Substitutions in a helical minibinder against a Bacteroidales DUF4406 protein

The starting design is a 78-residue helical minibinder that lays its second helix across the C-terminal region of its target, a DUF4406 domain-containing protein from Bacteroidales.

Target sequence: MKKVYISLPISGQNLDDVRKRIQETSELLKAKGYIPVSPLEVQTDLNAPYSELMGNDIKALLECDAIILLDGWENSKGCRLEKYAASLYHKPVFINEFIYSI

Starting design: MIEEHMEAIIREAKEALERFDPEDEESKELLDAAKFRGEGALSYLENMSEEEREKIRDSYDIYREELEDILEEIRRRQ

Backbone model:
């Protein structure tokens, strides 16, 4: 079963909104037979330094089979880094518009 | 935005086919990734409404035909 990393802006965002977006995307991915991977659920401490948070996210991404980029990713340094990493390691990159098609 | 993404998918799949070497694991992973991405793109096109299709006009047929051809070739190589 393929693991799909959910990439979305987190810094400067309302955390409840981020969790809701992740939950909604996770439910769609599960319905399609994928294993969703949340950038928040891979963290042991959300107050950790950014370098640790981003490092844990990149580790999780590299263990996934694909990435889906949610709206707003273009202006997020974290999302752009994750997209670049996925591309380098030959992991399919999907934009959010593809959520119902994969 | 969607046209740029479609064009990138098609371009990258052609590159994966050109680079493919059945004895090179990285090239095999690249081809499999291109297949997955291409299948998603074709499914997206097939599920577009008539209104959405009109927004991309003649490009719809071009993308669909190129994706179908590319995916057929990938399957043949695997």
């Amino acid at each position: 079963m393929k693991k799909v990393y959910i990439s979305l802006p987190i810094s400067g965002q309302n955390l409840d909104d981020v969790r809701k977006r992740i939950q909604e995307t996770s439910e769609l991915l599960k319905a399609k037979g994928y294993i969703p991977v949340s950038p928040l659920e891979v963290q042991t401490d959300l107050n950790a330094p950014y370098s640790e948070l981003m490092g844990n996210d990149i580790k999780a991404l590299l263990e996934c089979d694909a990435i889906i980029l949610l709206d707003g990713w273009e202006n997020s340094k974290g999302c752009r880094l994750e997209k670049y990493a996925a591309s380098l390691y030959h992991k399919p990159v999907f934009i959010n518009e593809f959520i119902y098609s994969i | 935005m969607i046209e740029e993404h479609m064009e990138a998918i098609i371009r990258e799949a052609k590159e994966a086919l050109e680079r493919f070497d059945p004895e090179d694991e990285e090239s095999k992973e690249l081809l499999d990734a291109a297949k997955f991405r291409g299948e998603g793109a074709l499914s997206y096109l097939e599920n577009m409404s008539e209104e959405e299709r009109e927004k991309i006009r003649d490009s719809y047929d071009i993308y669909r035909e190129e994706l179908e051809d590319i995916l057929e070739e990938i399957r043949r190589r695997q």

Along helix 2, binder Glu26 and Leu30 meet target His90, while Ala33, Phe36 and Arg37 cover the surface around target Pro92 and Phe94. Farther on, Ala41, Ser43 and Tyr44 reach the target helix bearing Glu97, Phe98 and Ser101. From helix 1, binder Ile2, His5, Met6 and Ile9 gather around target Phe98. All structures and binding effects here are computed estimates that await experimental testing. Each step is compared with the reference, the best design up to that point.

The first step, Ile2 to Val, leaves predicted affinity about the same. Ile2 touches target Phe98, but the variant cannot be placed reliably, so the contacts of valine are unknown. Isoleucine stays.

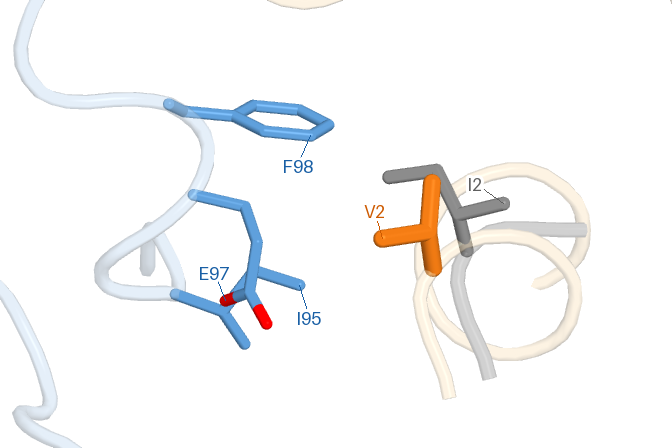
Ile2 to Val near target Ile95, Glu97 and Phe98, with the old side chain gray, the new one orange and target residues blue. In every panel, a dashed line is a polar contact in that particular model; the text counts only contacts that most of the models share.

Phe36 to Asp underperforms in silico. Phenylalanine lies among target Lys2, Tyr34, Pro92 and Phe94. No dependable pose emerges for the variant, but a small, charged side chain probably suits this largely nonpolar patch poorly, despite the nearby lysine.

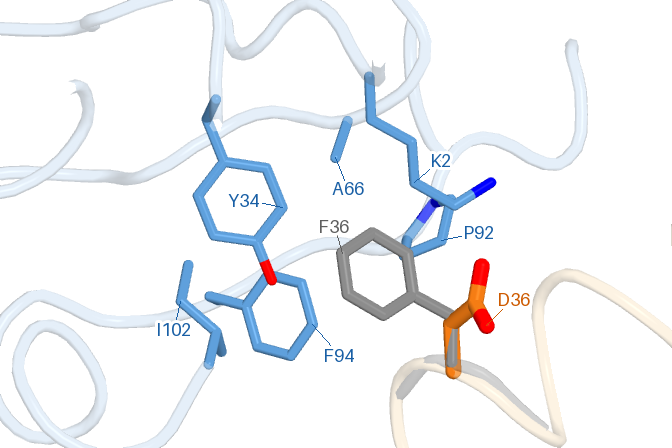
Phe36 to Asp, laid onto the earlier pose, with target Lys2, Tyr34, Pro92 and Phe94.

Phe36 to Trp is expected to enhance affinity and becomes the reference. Tryptophan keeps all four partners and adds target Asp65 and Ala66. The larger ring appears to fill the patch more completely, outweighing a lost hydrogen bond from binder Ser43 to the backbone of target Ser101.

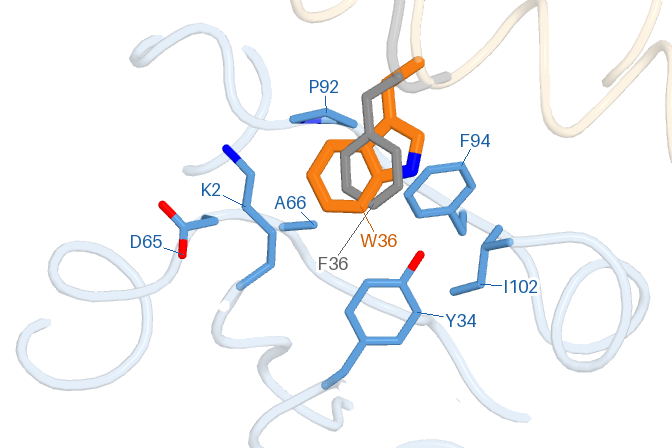
Phe36 to Trp among target Lys2, Tyr34, Asp65, Ala66, Pro92 and Phe94.

With Gly40 to Val, one turn along helix 2, predicted affinity is much higher, and valine is kept. Glycine only grazes target Phe98 and Ser101, whereas valine rests against both and against Phe94 and Ile102. It seems to fill a hydrophobic gap, although binder Ala41 loses contact with Phe98.

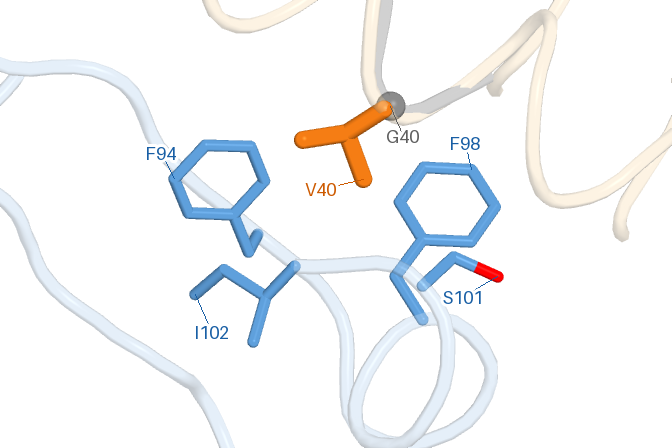
Gly40 to Val with target Phe94, Phe98, Ser101 and Ile102.

Reverting Trp36 to Phe is inferior by the score. The contacts with target Asp65 and Ala66 disappear again, which suggests that the larger ring remains useful alongside Val40.

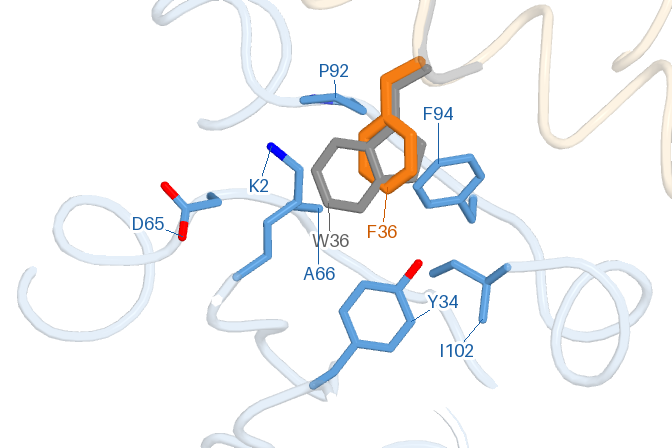
Trp36 to Phe among target Lys2, Tyr34, Asp65, Ala66, Pro92 and Phe94.

The next step pairs Ala33 to Ser with Tyr44 to Ile and is expected to reduce affinity greatly. Serine stays against target Pro92 and adds a hydrogen bond to the His90 backbone. Isoleucine touches target Phe98 and Ser101, but position 44 loses its Glu97 contact and its backbone hydrogen bond to Ser101. Binder Met6 and Ile9 also leave Phe98. Losing the aromatic ring may be costly, but this step cannot separate the two substitutions, and neither is kept.

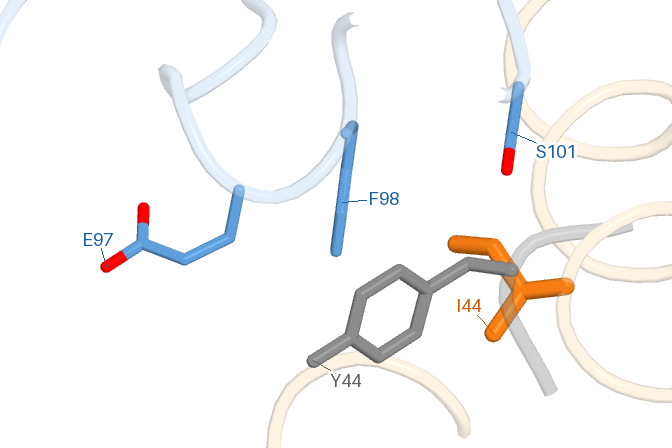
Tyr44 to Ile beside target Glu97, Phe98 and Ser101.

Trp36 to Tyr makes the design far less likely to bind, by the model. Tyrosine hydrogen bonds to target Tyr34 but packs against only Pro92 and Phe94. Taken with the other variants at position 36, this suggests that broad coverage matters more here than an added polar bond.

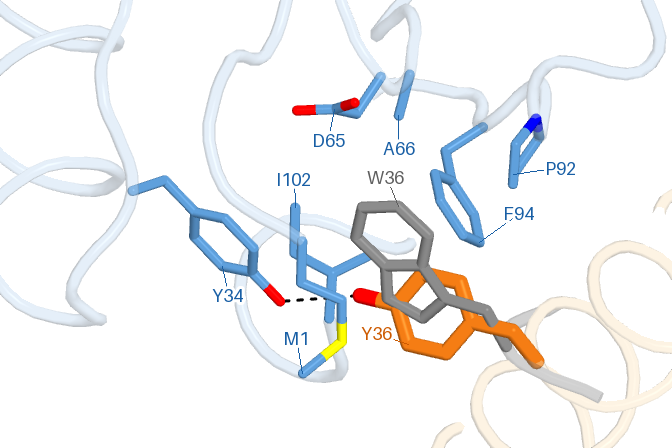
Trp36 to Tyr with target Tyr34, Asp65, Ala66, Pro92 and Phe94.

Ala33 to Val together with Arg37 to Leu outperforms the reference in silico, and both are carried forward. Valine reaches target His90 as well as Pro92, while leucine lies on Pro92 and Phe94 as arginine did. An uncharged side chain may suit that nonpolar surface better, though the gain belongs to the pair.

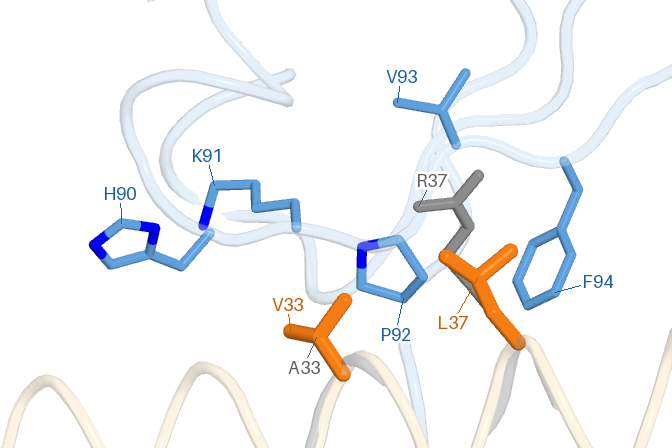
Ala33 to Val and Arg37 to Leu along target His90 through Phe94.

For Met1 to Ser with Ile9 to Ser, predicted affinity is much lower. The terminal methionine only brushes target Glu74, Ile9 rests on Phe98, and neither serine holds a lasting contact. Lost hydrophobic cover on Phe98 is a plausible cause, although neither substitution is tested alone.

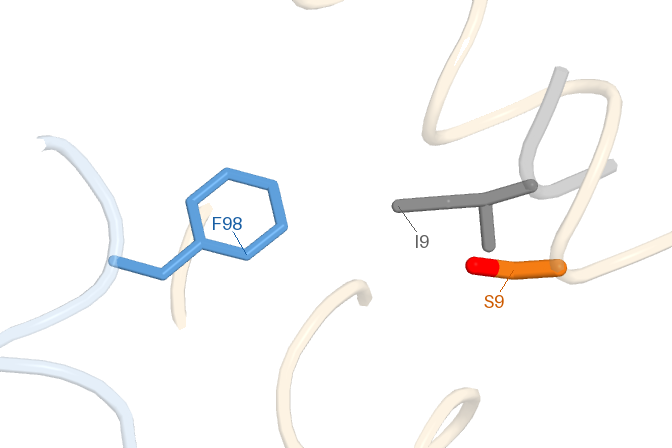
Ile9 to Ser near target Phe98.

Glu66 to Gln, in helix 3, is far inferior by the score. Glutamate has no stable target contact, while glutamine touches target Val93 and hydrogen bonds to its backbone. The binder shifts, bringing its Ser59 to target Glu97 and its Tyr63 to Phe94 and Phe98, while Ile2 and Ile9 leave Phe98 and His5 leaves Ile95. The new contacts apparently fail to compensate for those lost from helix 1.

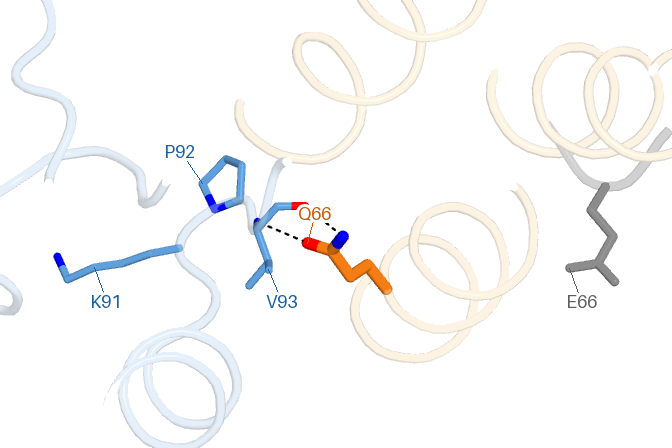
Glu66 to Gln, with the old binder laid onto the new pose, near target Lys91, Pro92 and Val93.

Arg64 to Lys, also in helix 3, is equivalent by the score. Neither side chain engages the target steadily, and the reference keeps arginine.

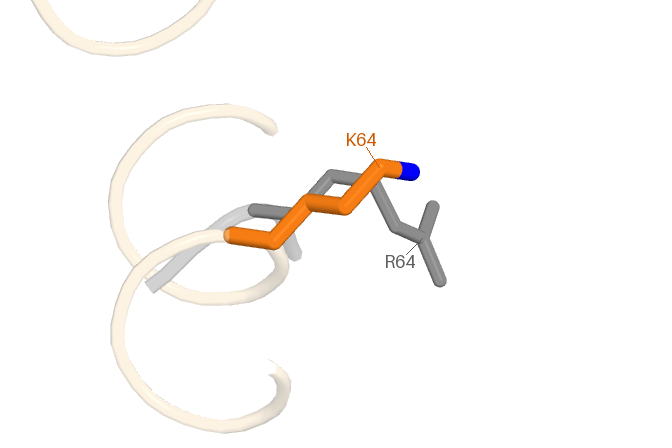
Arg64 to Lys, with no target residue close enough to draw.

Glu26 to Tyr is expected to reduce affinity. Both residues lie against target His90 from helix 2, but only glutamate hydrogen bonds to it. Ring packing seems a poor replacement for that polar interaction.

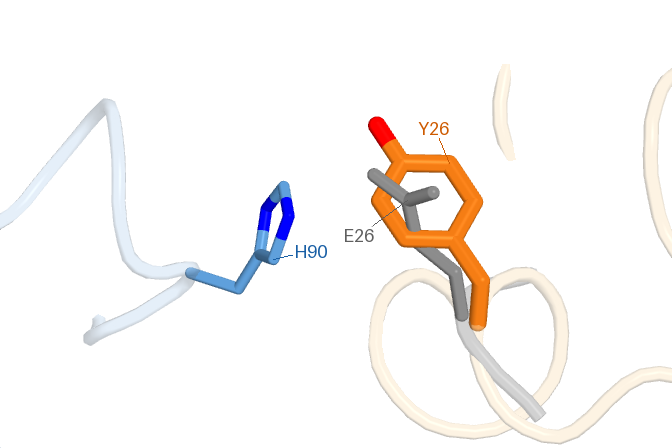
Glu26 to Tyr beside target His90.

Glu29 to Arg, a turn farther along, underperforms in silico. Glutamate scarcely reaches target His90, whereas arginine hydrogen bonds to the backbones of Tyr89 and His90. The pose moves, and the new contacts include a salt bridge from binder Asp32 to target Lys2. However, binder Glu26 loses its bond to His90, and His5 and Ile9 leave target Ile95 and Phe98. As with Gln66, extra polar bonds may not repay the disturbance.

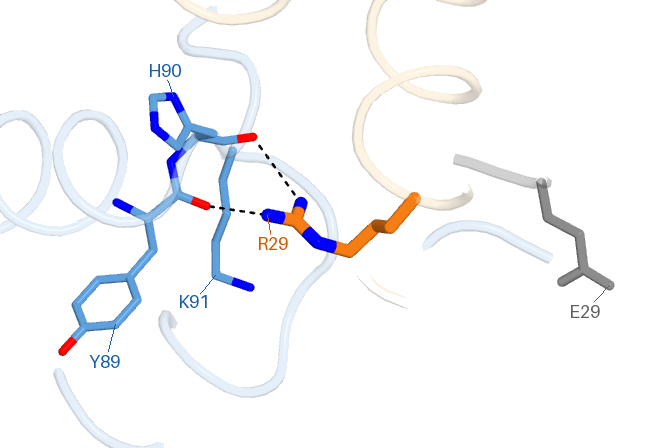
Glu29 to Arg, with the old binder laid onto the new pose, near target Tyr89, His90 and Lys91.

Ser43 to Thr leaves modelled affinity essentially unchanged. Threonine turns a glancing contact with target Ser101 into a fuller one without evident benefit, so serine stays.

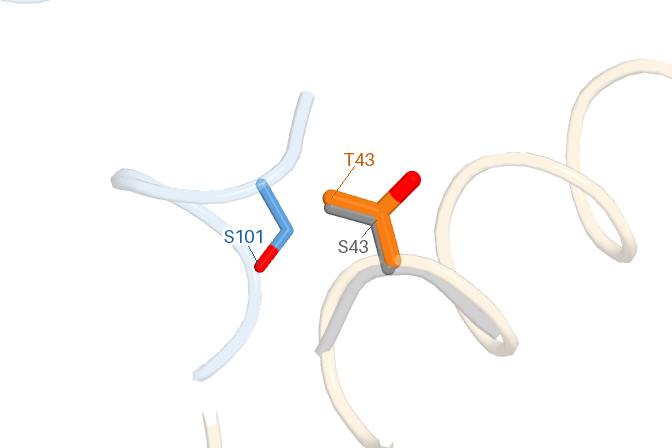
Ser43 to Thr beside target Ser101.

Combining Ile9 to Glu with Leu37 to Tyr lowers predicted affinity. Glutamate keeps the contact with target Phe98 and adds Phe94, while tyrosine retains Pro92 and Phe94 and bonds to the Val93 backbone. Placing polar groups against these nonpolar residues may cost more than the new contacts return, though the share of each substitution is unknown.

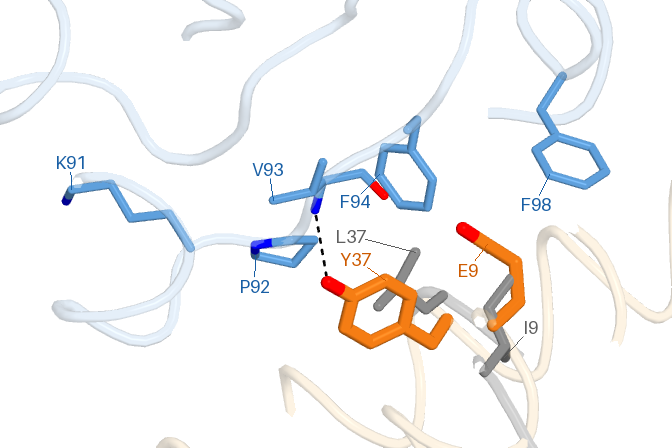
Ile9 to Glu and Leu37 to Tyr with target Pro92, Val93, Phe94 and Phe98.

Val33 to Ser is superior by the score and gives a new reference. Serine trades packing against target His90 and Pro92 for a hydrogen bond to the His90 backbone, which its short hydroxyl side chain seems well placed to reach. This points to Ile44 as the likelier liability in the earlier pair containing Ser33, although the surrounding sequence has since changed.

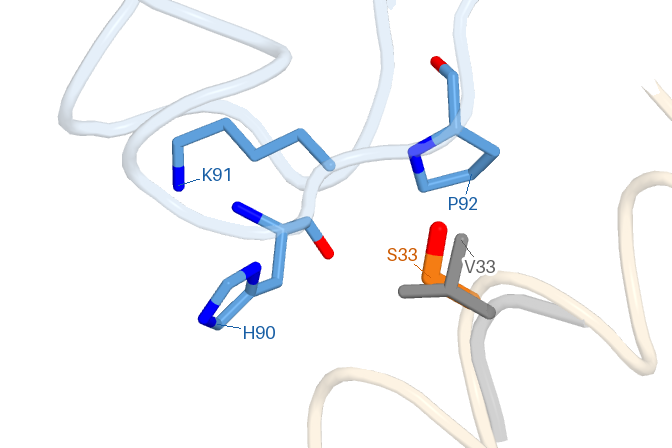
Val33 to Ser near target His90, Lys91 and Pro92.

Leu37 to Glu is less likely to bind, by the model. In the current reference, leucine lies on target Phe94 and Phe98. Glutamate gives up both for Pro92 and a hydrogen bond to the Val93 backbone. Arginine in the starting design and tyrosine also make that bond, yet nonpolar packing appears to be worth more here.

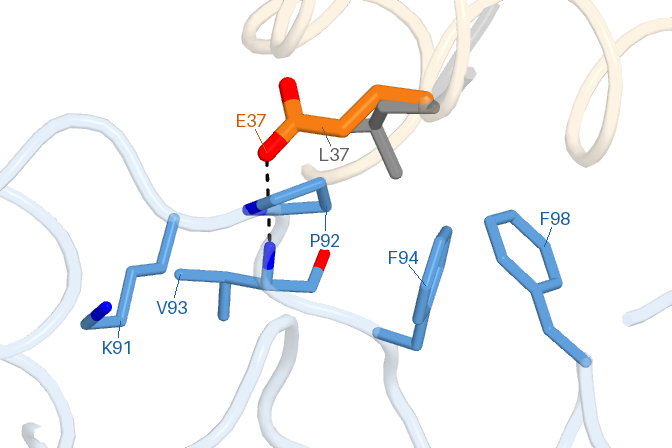
Leu37 to Glu with target Pro92, Val93, Phe94 and Phe98.

The best design is therefore the one reached with Val33 to Ser. It differs from the start by Ala33 to Ser, Phe36 to Trp, Arg37 to Leu and Gly40 to Val. Its predicted affinity is much higher than that of the starting design, and its interface is modelled with confidence.

Final design: MIEEHMEAIIREAKEALERFDPEDEESKELLDSAKWLGEVALSYLENMSEEEREKIRDSYDIYREELEDILEEIRRRQ

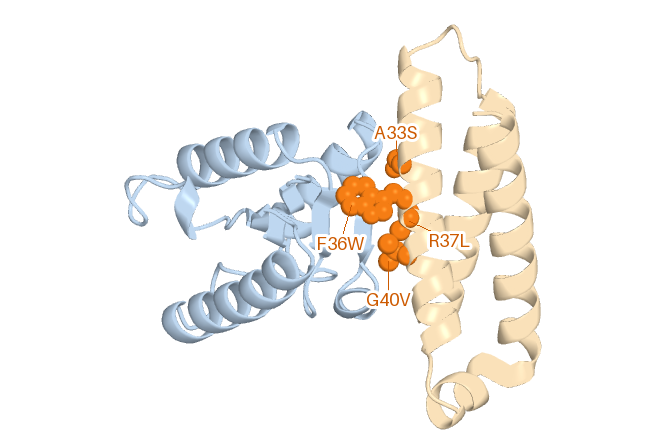
The final complex, with the target pale blue, the binder pale orange and the substituted side chains of Ser33, Trp36, Leu37 and Val40 as orange spheres.

Against this target, the predictions favor a helix with a hydrophobic center and a polar edge. At the center, binder position 36 prefers tryptophan, broad enough to reach target Asp65 and Ala66, while aliphatic Leu37 and Val40 cover target Phe94 and Phe98. Binder Ile9 and Tyr44 also flank Phe98 and seem worth keeping, though the evidence comes from paired substitutions. At the edge, Glu26 and a small Ser33 supply hydrogen bonds to target His90. The predictions disfavor smaller side chains at position 36, charged groups in the hydrophobic center, and new polar contacts that come at the cost of helix 1 packing against target Ile95 and Phe98.